Engineer: The target is a transcriptional regulator from Ornithobacterium rhinotracheale: MKTITKQKSKFKVGERVLISPEVTHKENWIEGVVIDVEDNPFVGFVISAETKDENIYFEKEYLFKKINE

The starting design is an antibody Fv: VH: QVQLLESGAVLARPGTSVKISCKASGFTSTKDVMHWVKQRPGQGLEWIGGNAPETGETMYDPKFQGRVTITADTSTSTVFMELSSLRSEDTAVYYCARGLRNSPDYWGQGTLVTVSS VL: DIQMTQSPSSLSASVGDRVTITCKASQDIGVLFSWYQQKPEKAPKSLIYYADWLADGVPSRFSGSGSGTDYTLTISSLQPEDFATYYCLQIYSPSLTFGGGTKVEIK

The two are predicted to dock like this:
């Protein structure tokens, strides 16, 4: 038998992350705080992250990365 | 710039209700959450409940569930809090507060509610 | 649900002292955590949000740290205007919880 394991996001609510320039249109990856993680049945995980300049970015998981890697 | 103006102080008798208002001026966002916070004389801050306009939902702390009603009039940018069956321990300053980041940022001046015996 | 244990409840310190206030959450809340300052007869004022983001206009002697369950507010060199009560707040749950507060008194 194989155990079926529910896929989990790389990110969790309350975690600090970096947000891709592709989304923010800034020169560099910028820091945000994850405020929501949605398991969307059509597109996979969608991350909402808030930045210090009061924007919220709501994008597919691959557009975010861990701060210390 | 955002300002929150609360209605004036209230002197009430036990067993009655009070309804206080909080009017926002300046720029606001549908992502803002409007909170109500209680502070008894010489005591700490206590969250009562909040209204999240994005979802239209209102949340209450269980200690206040059934006695508090939070409503909003988006046409006037005003949020209301009604507290019923007033008791002496309801004597407090009631703050409204607004937070774009879910954390209260902008605070009203506070409304003193005094429940006389 | 989520309990915030703030300590100490009060402290006395001299101008120039380094002051440390702590909060402990009953569960992991990441960095969804804020600090507030309140002076007598005034509304609370934001100091720090998301554990270590300084609010606009807050002096750099204030700093925050922590993630998970343990959080610290530090005032590196206490000033006379820092006489106030400080509160922590968790914003992880839709049902918010303040800590019990820390009253800072100048010796």
């Amino acid at each position: 038998m194989k155990t079926i394991t529910k896929q989990k996001s790389k990110f969790k609510v309350g975690e600090r992350v970096l947000i891709s320039p592709e989304v923010t249109h800034k020169e560099n990856w910028i820091e945000g705080v994850v405020i929501d993680v949605e398991d969307n049945p059509f597109v996979g995980f969608v991350i909402s992250a808030e930045t210090k300049d009061e924007n919220i970015y709501f994008e597919k998981e691959y557009l975010f990365k861990k701060i210390n890697e | 710039q955002v300002q929150l103006l609360e209605s004036g102080a209230v002197l009430a008798r036990p067993g009655t209700s009070v309804k206080i208002s909080c009017k926002a001026s300046g720029f606001t966002s549908t992502k803002d959450v409007m909170h109500w916070v209680k502070q008894r004389p010489g005591q700490g801050l206590e969250w009562i409940g909040g209204n999240a306009p994005e979802t239209g939902e209102t949340m209450y702390d269980p200690k206040f569930q059934g006695r508090v009603t939070i409503t909003a009039d988006t046409s006037t940018s005003t949020v209301f809090m009604e507290l019923s069956s007033l008791r002496s321990e309801d004597t407090a300053v009631y703050y409204c507060a607004r937070g774009l980041r879910n954390s209260p940022d902008y605070w009203g001046q506070g409304t003193l509610v005094t429940v006389s015996s | 649900d989520i309990q915030m244990t703030q300590s100490p409840s009060s402290l006395s310190a001299s101008v120039g002292d380094r002051v440390t206030i702590t909060c402990k959450a009953s569960q992991d809340i990441g960095v969804l955590f804020s600090w507030y300052q309140q002076k007598p007869e005034k509304a609370p004022k934001s100091l720090i949000y998301y554990a270590d983001w300084l609010a606009d206009g807050v002096p750099s002697r204030f700093s925050g740290s922590g993630s998970g369950t343990d959080y610290t507010l530090t005032i590196s060199s206490l000033q006379p205007e820092d006489f106030a009560t400080y509160y922590c707040l968790q914003i992880y749950s839709p049902s918010l919880t303040f800590g019990g507060g820390t009253k800072v008194e100048i010796k």

How does it sit?

Analyst: Every structure and outcome here is a computer prediction, not a measurement. Numbering is sequential along each chain, and residues without a VH or VL label are the target's.

VL makes most of the contact. VL Val31 forms a backbone-to-backbone hydrogen bond with Gly14, VL Tyr50 and VL Trp53 lie against Val33, and VL Asp28 and VL Asp52 form salt bridges with Lys12 and Arg16, respectively. From CDR-H3, VH Arg101 pairs with Glu50 and Glu54.

Engineer: Which way does affinity shift with tyrosine in place of VH Asn102 and serine in place of VL Gly30?

Analyst: Sharply downward, by prediction, and no reliable pose emerges. VH Asn102 has no steady contact and VL Gly30 only grazes Gly14, so the contacts don't explain it.

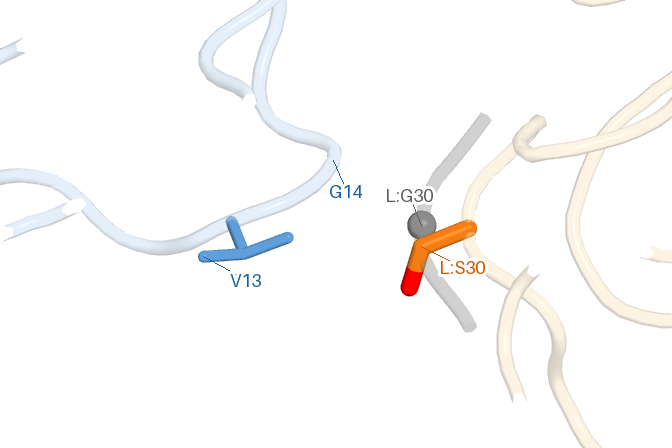
Serine in place of VL Gly30, near target Val13 and Gly14, with old side chains gray, new ones orange and target residues blue. These views use one predicted model apiece and draw its polar contacts as dashes; only those that persist from model to model count as bonds in the text.

Engineer: Do proline in place of VL Tyr50 and phenylalanine in place of VL Trp53 leave binding unchanged?

Analyst: No, predicted binding falls steeply, with no dependable pose. In CDR-L2, VL Tyr50 hydrogen-bonds to Glu50 and, through its backbone, to Arg16, while VL Trp53 covers Val33, Thr51 and Lys52. Proline lacks the hydroxyl and phenylalanine offers less surface, so either could be responsible.

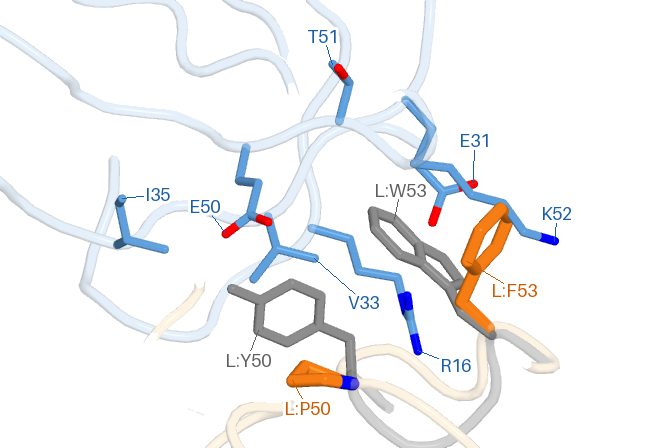
Proline at VL 50 and phenylalanine at VL 53, laid onto the earlier pose near target Arg16, Val33, Glu50 and Lys52.

Engineer: Does the fit improve with serine in place of VH Arg101, arginine in place of VH Asn102 and lysine in place of VL Ala55?

Analyst: Yes, predicted binding improves, making this the best design so far. The serine gives up the salt bridges of VH Arg101, but the lysine reaches Glu54, which the alanine did not, and the new arginine brushes Val13 and Ile35. VL Tyr49 also gains a hydrogen bond to the Lys52 backbone. No single mutation can take the credit.

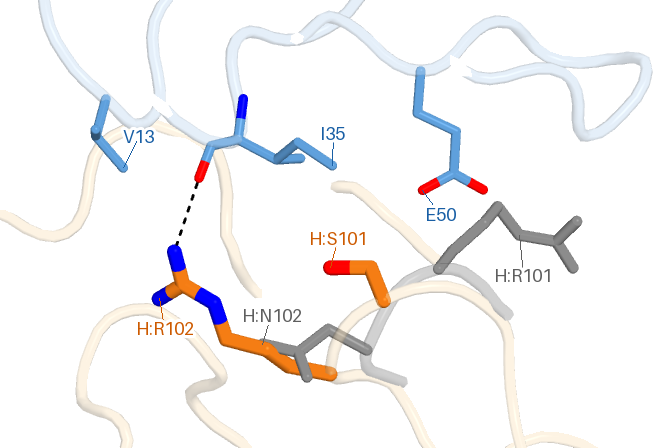
Serine at VH 101 and arginine at VH 102 near target Val13, Ile35 and Glu50, with the old binder laid onto the new pose.

Engineer: Is that design weakened by histidine in place of VH Lys31, phenylalanine in place of VH Leu100 and asparagine in place of VL Leu32?

Analyst: Yes, it is predicted to be far weaker, and its pose is uncertain. VH Leu100 rests on Glu54 and Ile56, and VL Leu32 on Val13 and Gly14, while VH Lys31 has no steady partner. A bulky ring or a polar amide may suit those leucine sites poorly.

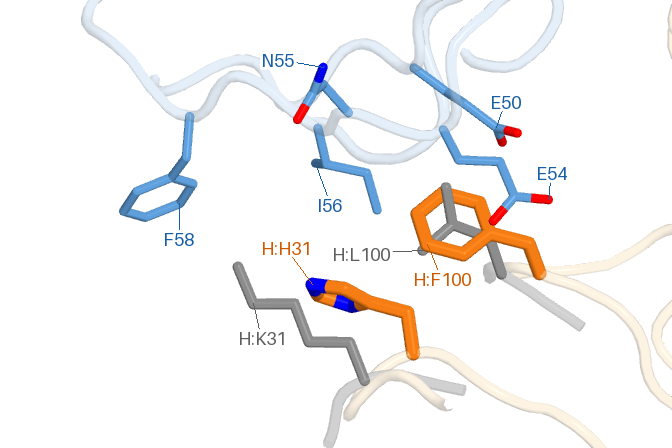
Phenylalanine at VH 100 and histidine at VH 31, near target Glu50, Glu54 and Ile56.

Engineer: Would histidine in place of VH Ser103 and glycine in place of VL Ile91 make binding worse or better?

Analyst: Better, in the prediction, and both mutations carry forward. The histidine hydrogen-bonds to Glu50, where serine made no lasting contact. VL 91 stays off the target either way, so the histidine is the likelier cause, though it is not tested alone.

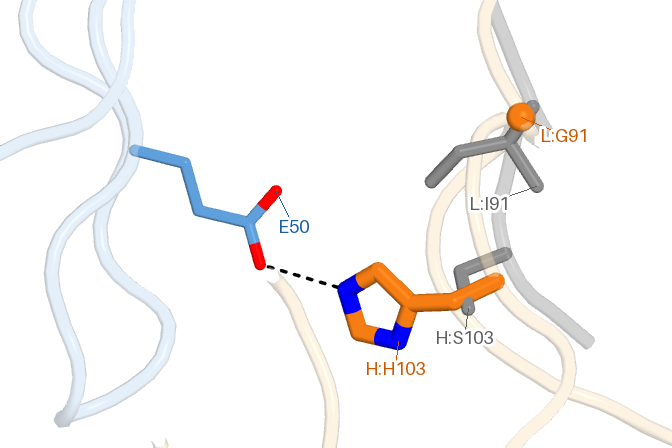
Histidine at VH 103 and glycine at VL 91, with target Glu50.

Engineer: Where does affinity go with glycine in place of VH Leu100, tyrosine in place of VH Arg102 and serine in place of VH His103?

Analyst: The predicted drop is large. Glycine loses the leucine's packing, now on Glu50 and Ile56, serine loses the Glu50 hydrogen bond, and several VL contacts vanish too. The tyrosine preserves the arginine's present hold on Ile35, including a hydrogen bond to its backbone, so the smaller residues look more suspect.

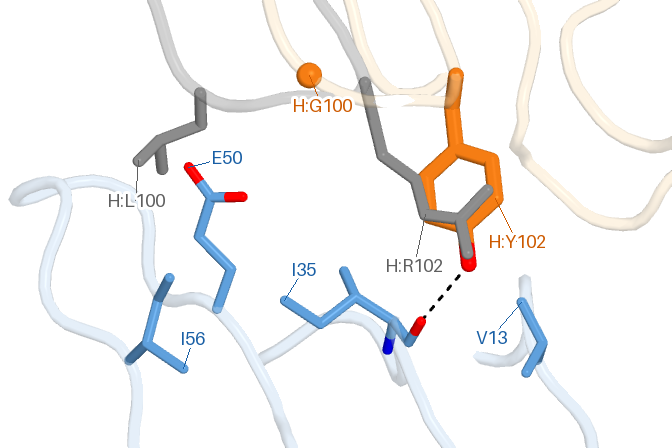
Glycine at VH 100 and tyrosine at VH 102, near target Val13, Ile35, Glu50 and Ile56.

Engineer: Does binding hold steady with leucine in place of VH Lys31, glutamate in place of VL Tyr49 and tyrosine in place of VL Trp53?

Analyst: No, computed binding collapses, leaving no trustworthy pose. In the best design so far, VH Lys31 touches Ile56, framework VL Tyr49 bonds to the Lys52 backbone, and VL Trp53 spans Glu31 to Val33 and Glu50 to Lys52. A smaller ring may not cover that patch, and glutamate may be repelled by nearby acids.

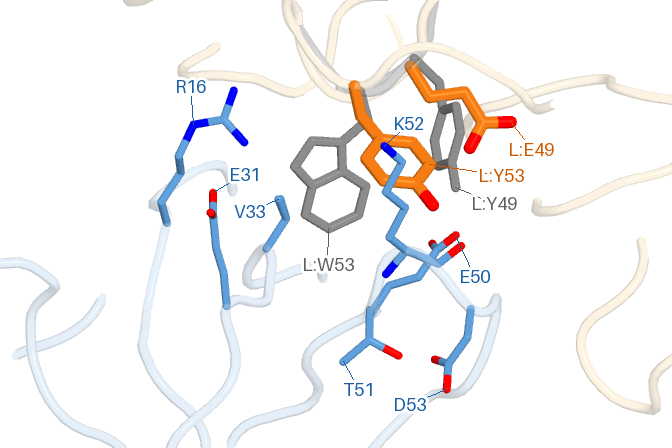
Glutamate at VL 49 and tyrosine at VL 53, laid onto the earlier pose near target Glu31, Val33, Glu50 and Lys52.

Engineer: Do isoleucine in place of VH Leu100 and alanine in place of VL Val31 improve complementarity?

Analyst: No, predicted binding worsens. Isoleucine still meets Glu50 and Ile56, and alanine keeps the valine's contacts with Gly14, Arg16 and Val33. However, VH His103 loses its hydrogen bond to Glu50, perhaps because the altered shapes shift CDR-H3.

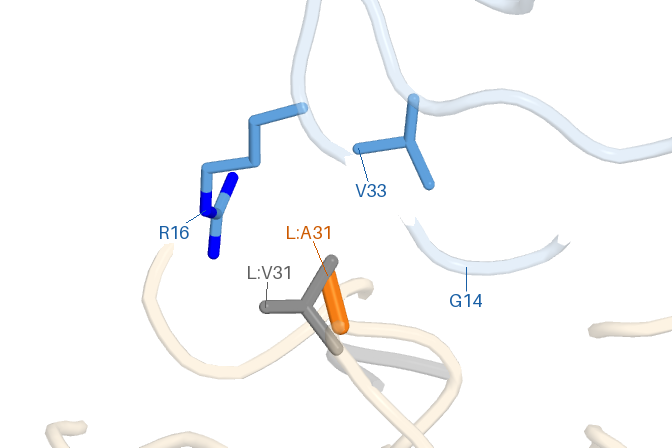
Alanine at VL 31, beside target Gly14, Arg16 and Val33.

Engineer: Do arginine in place of VL Val31 and methionine in place of VL Tyr50 make a weaker binder?

Analyst: Yes, much weaker in the model. The arginine keeps the Gly14 bond but puts positive charge beside Arg16, and the VL Asp52 salt bridge disappears. Methionine still lies on Val33 and Glu50 but lacks the tyrosine's hydrogen bonds. Both changes plausibly hurt.

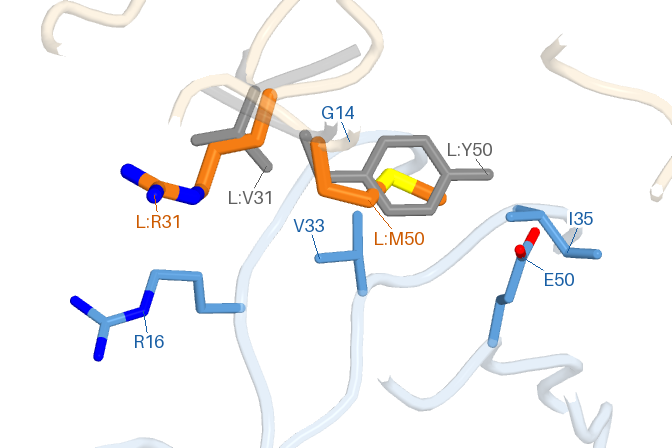
Arginine at VL 31 and methionine at VL 50, near target Gly14, Arg16, Val33 and Glu50.

Engineer: Would isoleucine in place of VH Pro104 and leucine in place of VH Asp105 hurt or help?

Analyst: They are predicted to help, and this becomes the best design so far. The aspartate sat close to Glu54, acid against acid, whereas leucine packs against it, probably relieving repulsion. VH His103 adds packing on Glu50, though VL Lys55 loses its salt bridge. Neither residue at VH 104 has a steady contact.

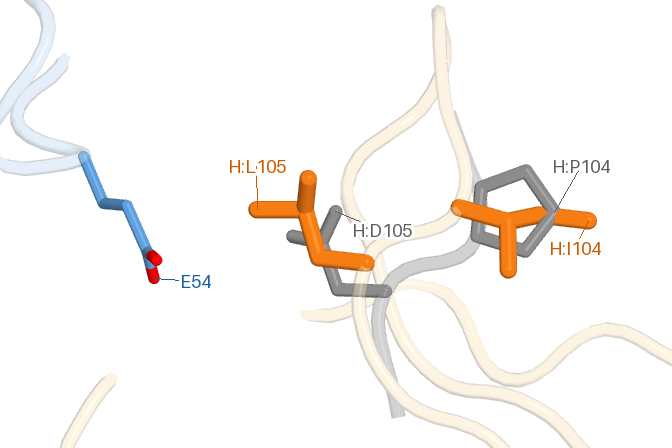
Isoleucine at VH 104 and leucine at VH 105, with target Glu54.

Engineer: How does affinity move with asparagine in place of VH Arg102 and serine in place of VH His103?

Analyst: Far downward, the prediction says. Asparagine only skims Ile35, without the arginine's backbone bond, and serine lets go of Glu50. Both positions seem to need more reach.

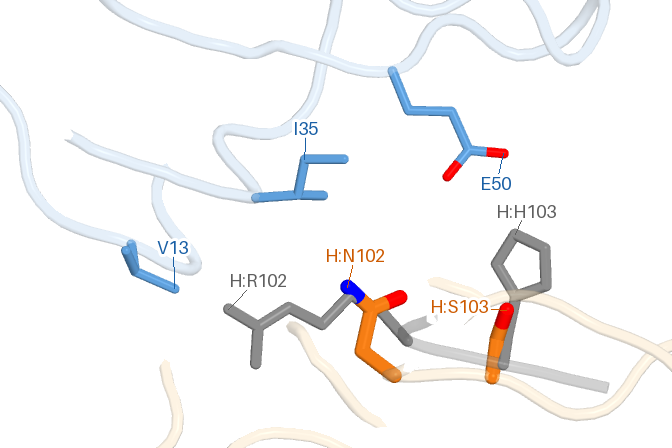
Asparagine at VH 102 and serine at VH 103, near target Val13, Ile35 and Glu50.

Engineer: Is binding unchanged by aspartate in place of VH Thr55 and valine in place of VL Leu32?

Analyst: Yes, it is predicted to stay about level, so neither is kept. VH 55, in CDR-H2, remains off the target. Valine only brushes Val13 and Gly14, where leucine packed on Gly14, suggesting that a modest trim is tolerated.

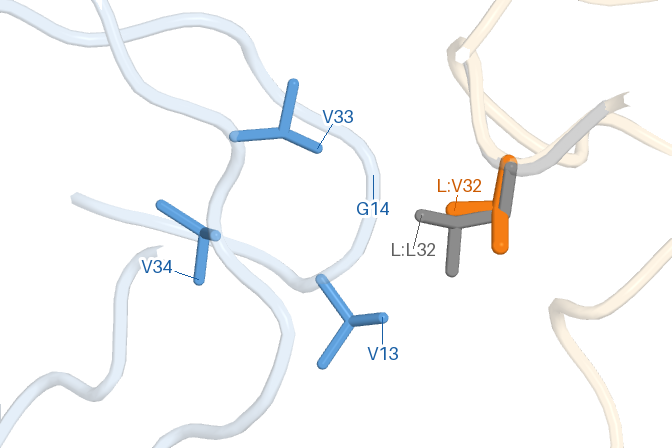
Valine at VL 32, near target Val13, Gly14 and Val33.

Engineer: Is the fit better with glycine in place of VL Leu32 and histidine in place of VL Tyr50?

Analyst: No, modelled binding is far worse. Glycine loses contact with the target. Histidine keeps the tyrosine's hydrogen bonds and its contact with Val33, but no longer packs on Glu50. Hydrogen bonds apparently cannot make up for the lost bulk at these sites.

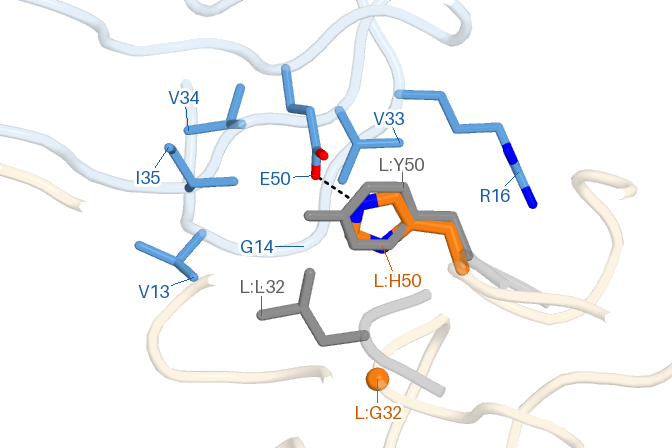
Glycine at VL 32 and histidine at VL 50, near target Gly14, Arg16, Val33 and Glu50.

Engineer: Is the binder weaker with lysine in place of VH Tyr106 and glutamine in place of VL Leu54?

Analyst: No, predicted binding is much the same, and neither carries forward. The lysine loses only the tyrosine's glancing contact with Glu54. VL 54 bonds to Lys52 through its own backbone, which glutamine does equally well.

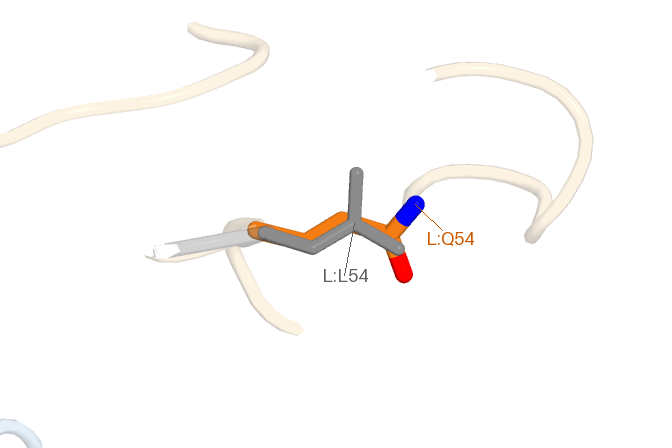
Glutamine at VL 54, with no target residue close enough to be drawn.

Engineer: Would arginine in place of both VH Tyr106 and VL Tyr49 be worse or better?

Analyst: Neither, by prediction, so the tyrosines stay. VH Arg106 turns a faint touch on Glu54 into a salt bridge. VL Arg49 pairs with Glu50 and bonds to the Thr51 backbone as well as that of Lys52. Lost packing, of VH His103 on Glu50 and VL Tyr92 on Val13, may offset those gains.

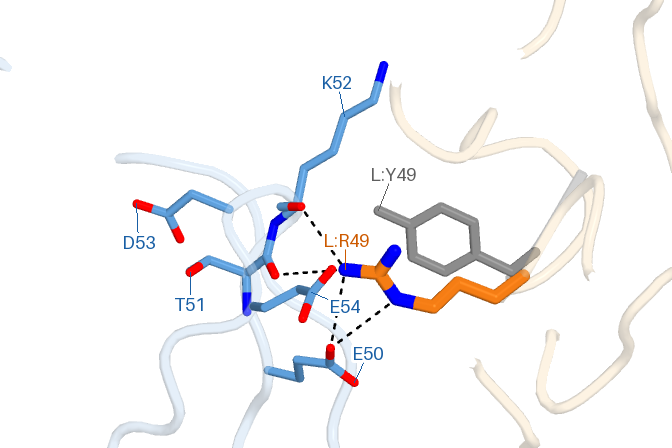
Arginine at VL 49, near target Glu50, Thr51 and Lys52.

Engineer: Which design comes out best overall?

Analyst: The one with Ser101, Arg102, His103, Ile104 and Leu105 in VH, and Lys55 and Gly91 in VL. It is predicted to bind far better than the starting design, with a confidently modelled interface: VH: QVQLLESGAVLARPGTSVKISCKASGFTSTKDVMHWVKQRPGQGLEWIGGNAPETGETMYDPKFQGRVTITADTSTSTVFMELSSLRSEDTAVYYCARGLSRHILYWGQGTLVTVSS VL: DIQMTQSPSSLSASVGDRVTITCKASQDIGVLFSWYQQKPEKAPKSLIYYADWLKDGVPSRFSGSGSGTDYTLTISSLQPEDFATYYCLQGYSPSLTFGGGTKVEIK

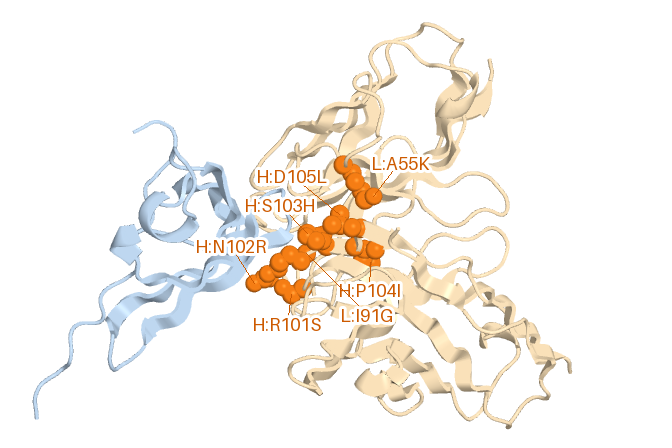
The whole final complex, with the target pale blue, the binder pale orange and side chains that differ from the start as orange spheres.

Engineer: So what does this target want from a binder?

Analyst: The predictions favor large aromatics, VL Tyr50 and VL Trp53, over Val33 and Glu50, with aliphatic residues at VL 31 and VL 32 beside Gly14. Aspartates at VL 28 and VL 52 meet Lys12 and Arg16. In CDR-H3, they favor VH Leu100 against Ile56, a long hydrogen-bonding residue at VH 102 for Ile35, VH His103 for Glu50, and an uncharged VH Leu105 beside Glu54.

They disfavor like charges near Arg16 or Glu54, smaller replacements for the CDR-L2 aromatics, and glycine at packing sites, while extra salt bridges do not guarantee a gain. Because the mutations come in groups, each position's role remains an inference.